# Changing a nanobody against an Actinomycetes glutaredoxin domain-containing protein

Target, glutaredoxin domain-containing protein from Actinomycetes bacterium: MNNNYYIDSIILENCPYSIKAENLLKKHNIPINIITVDHDNKHKYKTSQINSFPQLYLKNKLKKDSLLLGGYDDLNYVFTKFKNKQITNKNITQFMNKYKWAKKPTLRLIQLINNNIYE

Starting nanobody, numbered sequentially rather than by an antibody scheme: QVQLQESGGGLVQAGGSLRLSCAASGGTFSRYAMGWFRQAPGKEREFVAASNFDGVLTYYADSVRGRFTISRDNAKNTVYLEMNSLKPEDTAVYYCAASRYLRDRDPRASDVRFWGQGTQVTVSS

The two are predicted to dock like this:
């Protein structure tokens, strides 16, 4: 189940926060697909929900849907709150209220960042 | 402890075709982006093709685009490289590669976690 998730990372070329996000994910052995956007094309990735880089998505290999996580600060906050921490329903609920995420994708993200990849 | 075993290399005339296979064992194949690199004598190992974790997205070096096709079968833990319209400059040792990190631009050998032992492809003129 947890093997079905990875992070899709849409980065801006030479962006320090895109580099920071990549390094954080690599440090924790999180599977990443990186799509690089030129400065000339950055306007094509502006949406009502995110207009900066990196744009990080939680993806399921078996489904088409995805969850927008946000940028580097959002990713870092998830790690700060949940990597190697005691996970309680109170902490999960507080986090979900802040980000307006559904419970199931939130739990899958927490599992992804806390699971060691055996091999 | 993923182990990668290439097969299908050999000698072929220019304009010919070969199909390389790479069987993976000893780990969870579906957690890796899979790809092929190649190394000609006296040159650094260079990217050829890659397939993302679900096989939907594929990336190719410009020198092989339109001639080579990568595919993967997660049920068989195998990645394939179909090579058509082969040229003498395609002569190299071809390496299967597994990585947790896939890039659409400038895929890096340094991102590769596991390498196969390589299979020789020789294209005669």
């Amino acid at each position: 189940m947890n093997n079905n998730y990875y992070i899709d990372s849409i980065i801006l070329e030479n962006c320090p926060y895109s580099i920071k996000a990549e390094n954080l994910l690599k440090k924790h052995n999180i599977p990443i697909n990186i799509i690089t956007v030129d400065h000339d094309n950055k306007h094509k990735y502006k949406t009502s929900q995110i207009n900066s880089f990196p744009q990080l998505y939680l993806k399921n290999k078996l489904k088409k849907d995805s969850l927008l996580l946000g940028g580097y600060d959002d990713l870092n906050y998830v790690f700060t709150k949940f990597k190697n921490k005691q996970i309680t329903n109170k902490n999960i609920t507080q986090f979900m209220n802040k980000y307006k995420w559904a419970k199931k994708p939130t739990l899958r993200l927490i599992q992804l960042i806390n699971n060691n990849i055996y091999e | 402890q993923v182990q990668l075993q290439e097969s299908g290399g050999g000698l072929v005339q220019a304009g010919g075709s070969l199909r390389l296979s790479c069987a993976a064992s000893g780990g969870t194949f579906s957690r890796y982006a899979m790809g092929w690199f190649r190394q000609a004598p006296g040159k650094e190992r260079e990217f050829v093709a890659a397939s993302n974790f679900d096989g939907v997205l594929t990336y190719y070096a410009d020198s092989v685009r339109g001639r080579f096709t990568i595919s993967r079968d997660n049920a068989k833990n195998t990645v394939y490289l179909e090579m058509n319209s082969l040229k003498p400059e395609d002569t190299a040792v071809y390496y299967c590669a597994a990585s947790r990190y896939l890039r659409d631009r400038d895929p890096r050998a340094s991102d590769v976690r596991f390498w196969g032992q390589g299979t020789q492809v020789t294209v005669s003129s």

All structures and binding outcomes here are computed predictions, not measurements.

## Candidate 1: T28F

T28F, in the nanobody's CDR1 loop, is predicted to bind about as tightly as the starting design. The threonine rests against target N3, while the phenylalanine only grazes it, so the larger ring seems to find no useful surface. The starting design remains the running best.

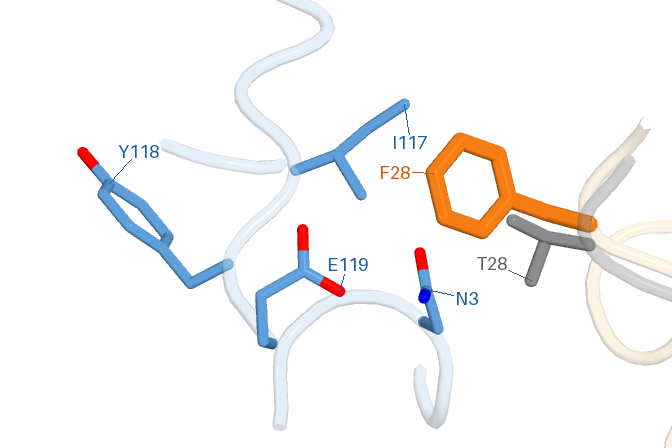
T28F with target N3, I117, Y118 and E119, showing the old side chain in gray, the new one in orange and target residues in blue. Only one of the repeated predictions is pictured each time, with dashes for its possible hydrogen bonds; a bond that most other predictions lack is treated as absent in the text.

## Candidate 2: D111G

With D111G in CDR3, the nanobody is predicted to bind far more weakly. The aspartate forms a salt bridge with target K26, and the glycine variant cannot be placed reliably on the target. Losing the charge pair is a likely cause, though glycine may also loosen the loop. D111 stays.

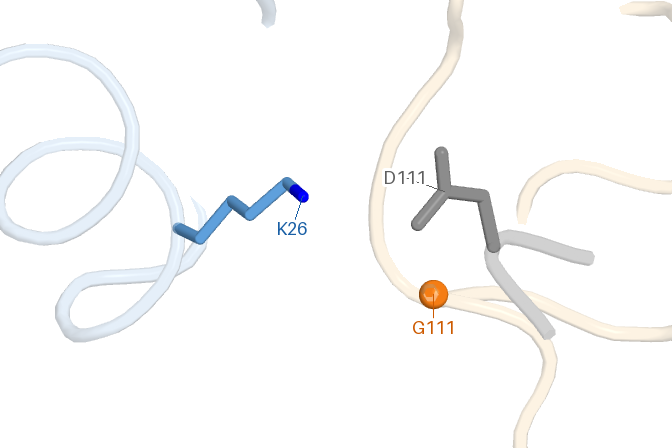
D111G with target K26.

## Candidate 3: R100L

R100L, also in CDR3, is predicted to bind more tightly and becomes the running best. Like arginine, leucine lies against target N29 and makes a backbone hydrogen bond with target I32, but it also meets target P31. A compact hydrophobic side chain probably suits that nonpolar proline ring better than a long, charged one.

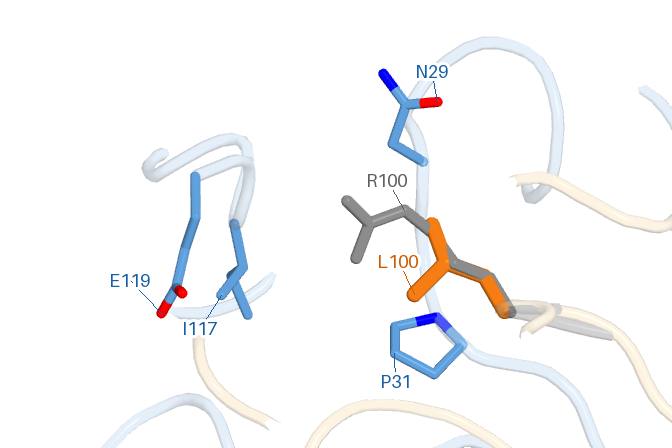
R100L beside target N29, P31, I117 and E119.

## Candidate 4: D104F

Predicted binding is far weaker with D104F, which is dropped. This CDR3 aspartate pairs its backbone with target I34, touches target I35 and T36, and hydrogen-bonds to both the backbone and side chain of T36. No dependable binding arrangement emerges with phenylalanine, whose ring cannot replace those polar interactions and may be too bulky.

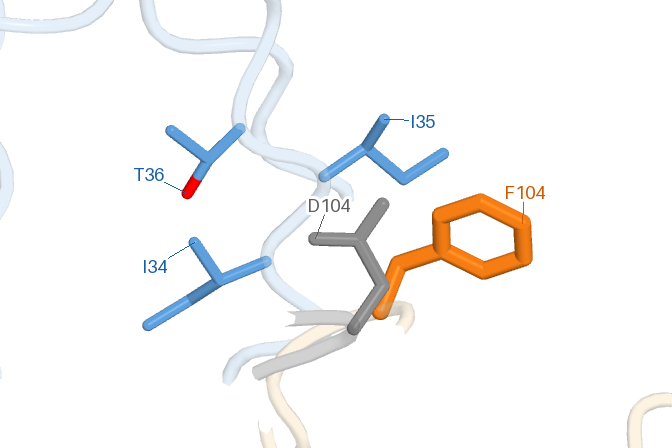
D104F with target I34, I35 and T36.

## Candidate 5: D104T

A smaller residue at the same position, D104T, is predicted to bind more weakly. Threonine keeps the backbone pairing with target I34, adds a hydrogen bond to that backbone and still touches target I35, but loses target T36. Elsewhere, nanobody R113 gains a hydrogen bond to target N29, nanobody Y59 loses its bond to target N33, and nanobody R108 no longer sits near the like charge of target K26.

Together, the two replacements suggest that aspartate's hold on T36 matters, and D104 is retained.

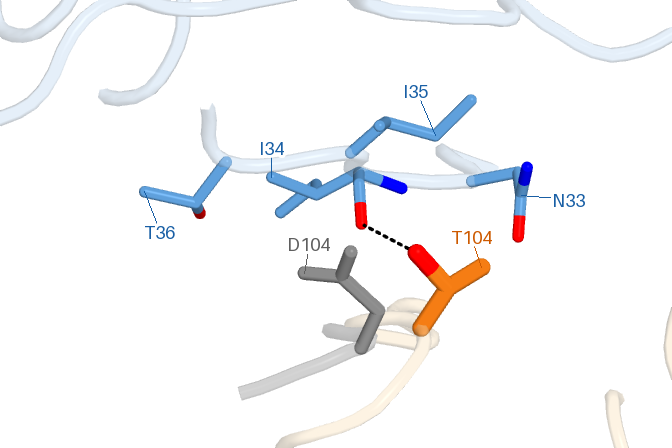
D104T with target N33, I34, I35 and T36.

## Candidate 6: L100I

L100I leaves predicted binding essentially unchanged. Isoleucine reproduces leucine's contacts with target N29 and P31 and its backbone bond to target I32. This surface apparently accepts either branching pattern at this size. The running best keeps leucine.

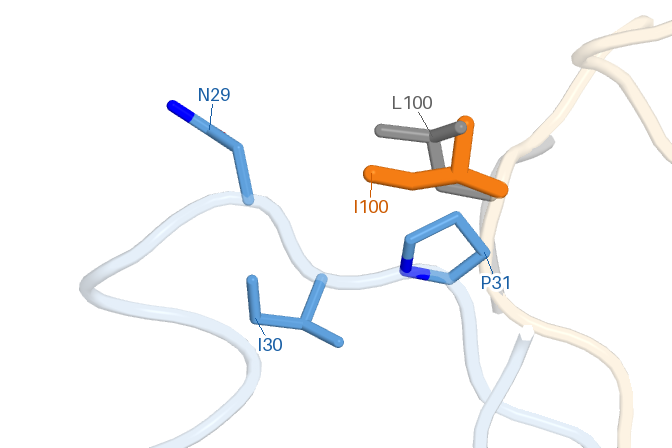
L100I beside target N29, I30 and P31.

## Candidate 7: R31S

The CDR1 change R31S makes no appreciable difference to predicted binding and is not carried forward. In the running best, the arginine leans on target I117 and Y118, whereas serine only brushes target K61. Those arginine contacts therefore seem to contribute little.

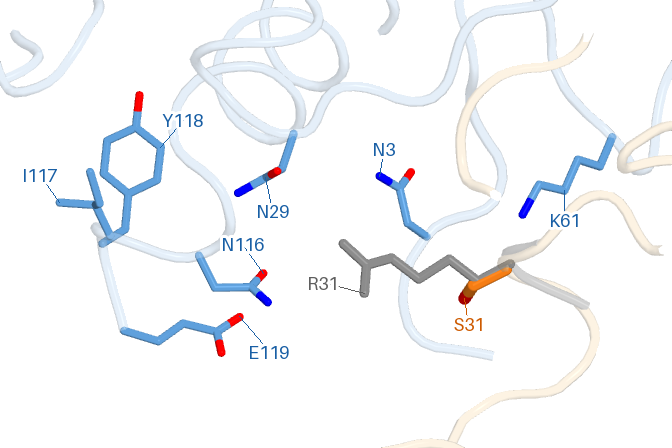
R31S with target N3, N29, K61, N116, I117, Y118 and E119.

## Candidate 8: T28A

T28A is predicted to bind about as well as the running best, which stays in place. The threonine now only skims target N3 and E119, and alanine has similarly faint contact with N3. Since both a larger and a smaller residue are tolerated, position 28 looks peripheral.

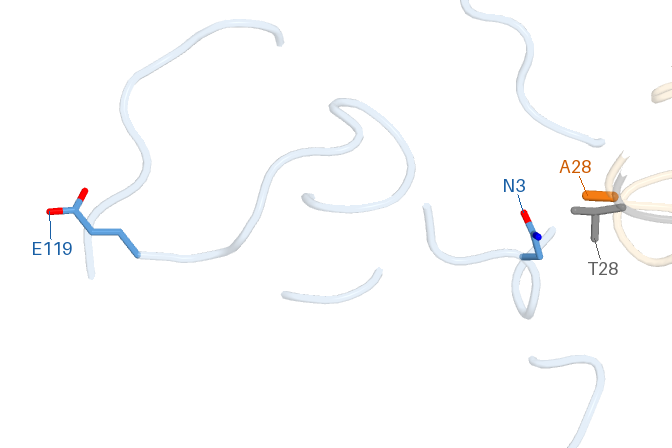
T28A with target N3 and E119.

## Candidate 9: Y101K

Y101K, in CDR3, is predicted to bind far more weakly and is set aside. The tyrosine lies against target K26 and I32 and hydrogen-bonds to the K26 backbone. With lysine, the nanobody sits differently on the target, and the new residue touches target I34 instead. The aromatic ring probably helps seat the loop in a way that a flexible, charged chain cannot.

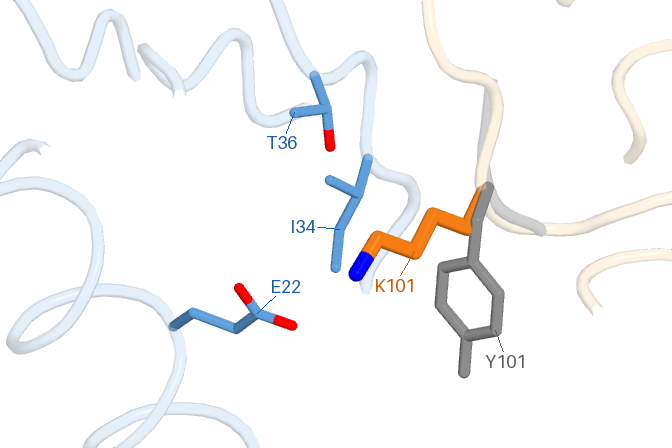
Y101K with target E22, I34 and T36, the old binder overlaid on the new pose.

## Candidate 10: L102V

The CDR3 change L102V tightens predicted binding and joins R100L in the running best. Both residues form backbone hydrogen bonds with target I32 and I34, as neighboring strands do in a β-sheet. Valine also touches target N33. That contact may help, as may the preference of β-branched residues for an extended backbone.

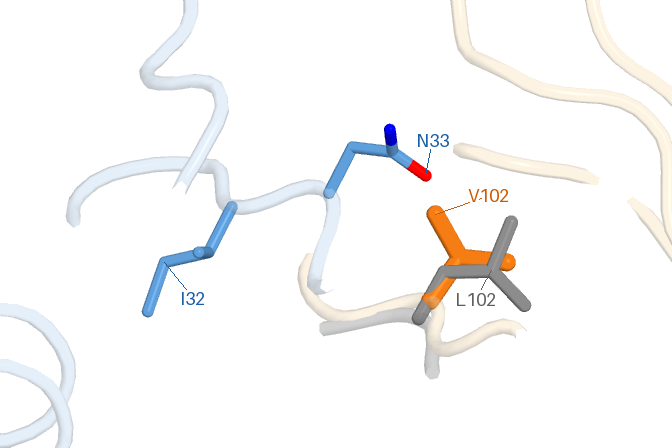
L102V beside target I32 and N33.

## Candidate 11: P107I

With P107I, the nanobody is predicted to bind more tightly, making the running best R100L+L102V+P107I. Neither residue at this CDR3 position stays in contact with the target. Elsewhere, nanobody R31 gains hydrogen bonds to target N115 and the backbone of target N29. Hydrogen bonds from nanobody D54 to target Y6 and from nanobody Y59 to target N33 disappear, as does nanobody V102's contact with N33.

These mixed shifts do not clearly explain the gain. Replacing the rigid proline may let the loop settle more favorably.

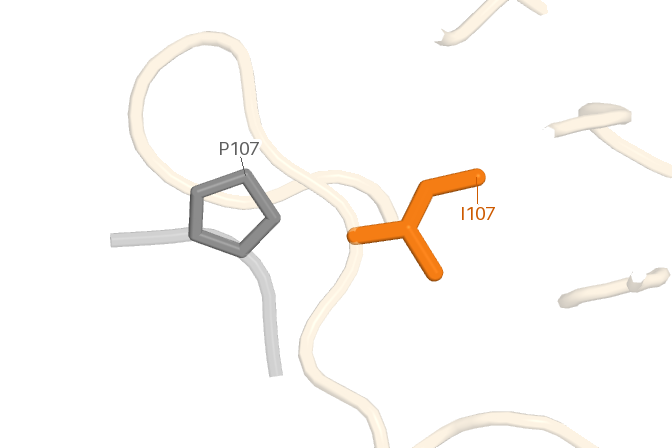
P107I, with the old binder overlaid on the new pose and no target residue near enough to draw.

## Candidate 12: F53T

F53T, in CDR2, greatly weakens predicted binding, so F53 stays. The phenylalanine nestles among target Y6, P31, I32, N33 and K61, while the threonine variant has no well-defined placement. A small polar side chain probably cannot cover the broad patch that the ring spans.

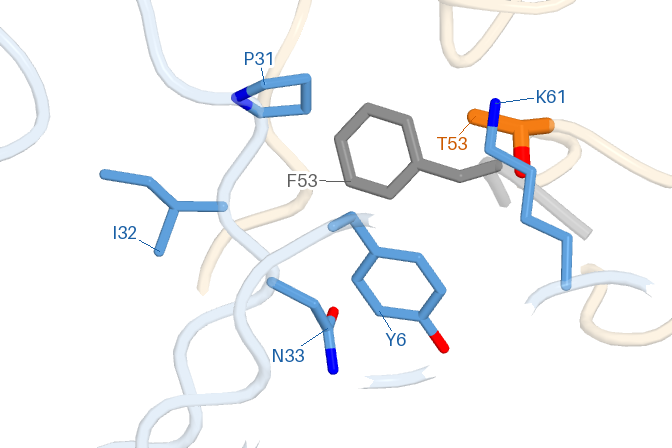
F53T with target Y6, P31, I32, N33 and K61, the variant overlaid on the earlier design's pose.

## Candidate 13: L100F

L100F is predicted to bind more weakly, and leucine is kept. Phenylalanine preserves the contacts with target N29 and P31 and the backbone bond to target I32, so contacts alone do not explain the loss. Given that isoleucine matches leucine while arginine and phenylalanine fall short, the site may prefer a medium-sized aliphatic residue.

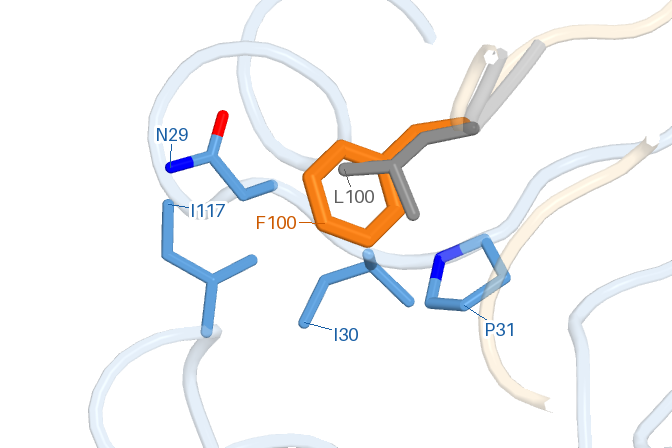
L100F beside target N29, I30, P31 and I117.

## Candidate 14: N52Y

Weaker binding is predicted for the CDR2 change N52Y, which is discarded. Asparagine lightly touches target Y6 and N33, whereas tyrosine makes no lasting target contact, and nanobody D54 loses its contact with target K61. The larger ring may disturb the loop that presents F53.

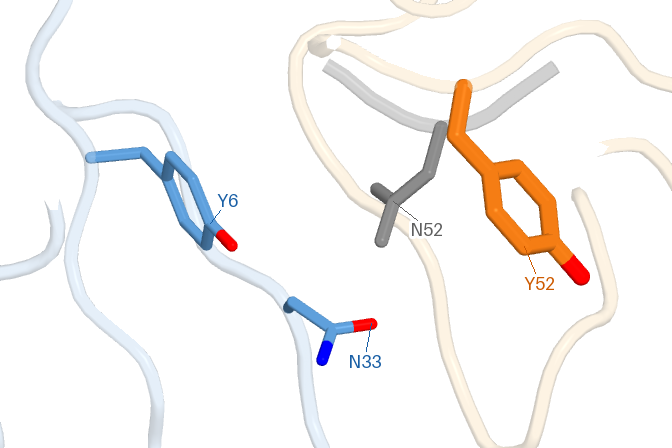
N52Y with target Y6 and N33.

## Candidate 15: Y101E

Y101E is predicted to bind far more weakly than the running best. The tyrosine's interactions with target K26 and I32 are lost, and glutamate instead touches target I34 and lies near the negative charge of target E22. A new hydrogen bond from nanobody N52 to target N33 does not compensate. Repulsion may add to the cost of losing the ring, and Y101 stays.

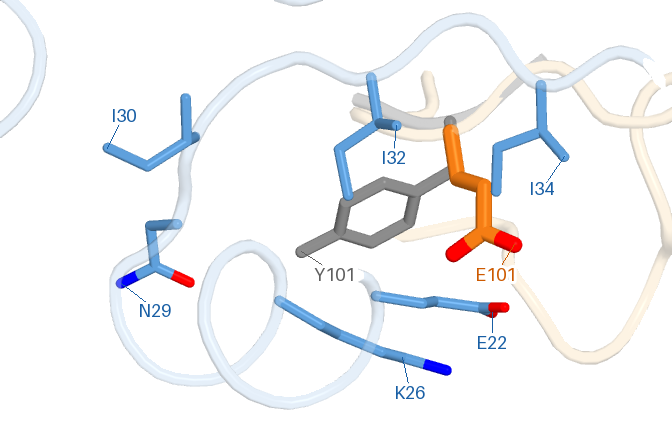
Y101E with target E22, K26, N29, I30, I32 and I34.

## Candidate 16: Y101K

Y101K, now made in a design that also carries L102V+P107I, is again predicted to bind far more weakly and is rejected. Where tyrosine holds target K26 and I32, lysine this time yields no trustworthy pose. Because both positive and negative replacements fare so poorly, losing tyrosine itself is the likeliest shared cause.

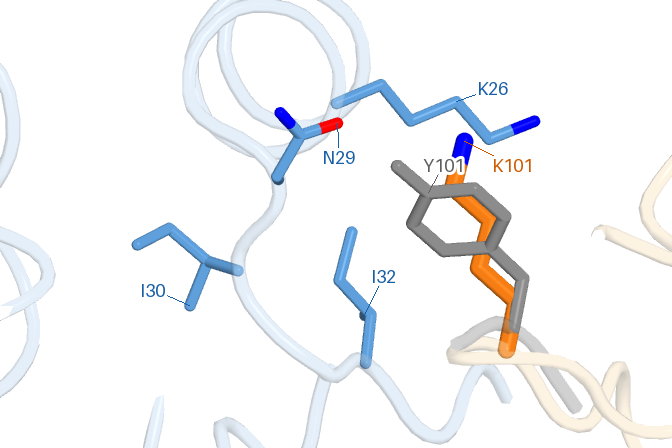
Y101K with target K26, N29, I30 and I32, the variant overlaid on the earlier design's pose.

## The final design: R100L+L102V+P107I

The overall best is candidate 11, whose changes all lie in CDR3. It is predicted to bind far more tightly than the starting nanobody, and its interface is modelled with confidence.

Final sequence: QVQLQESGGGLVQAGGSLRLSCAASGGTFSRYAMGWFRQAPGKEREFVAASNFDGVLTYYADSVRGRFTISRDNAKNTVYLEMNSLKPEDTAVYYCAASLYVRDRDIRASDVRFWGQGTQVTVSS

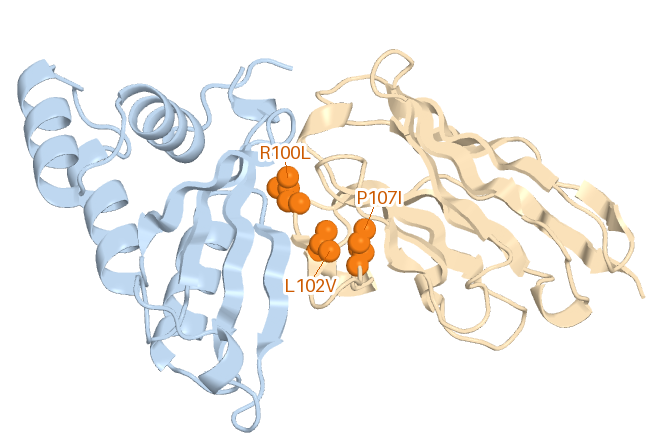
The whole final complex, with the target in pale blue, the nanobody in pale orange and side chains that differ from the start as orange spheres.

## What this target wants from a binder

The predictions favor a CDR3 that runs alongside the target's strand, with nanobody positions 100, 102 and 104 bonding to the backbone of target I32 and I34. Along this stretch they favor leucine or isoleucine at 100 against target N29 and P31, valine over leucine at 102, and aspartate at 104 to engage target T36. Isoleucine is preferred to proline at 107, apparently through an indirect effect.

The other apparent anchors are nanobody Y101 against target K26 and I32, the aromatic F53 on the patch around target Y6 and P31, and the acidic D111 paired with target K26. The changes tried at nanobody positions 28 and 31 make little predicted difference.

In the nanobody, the predictions argue against either charge at 101, a small polar residue at 53, giving up the aspartate at 104 or 111, and introducing bulky rings at 52, 100 or 104.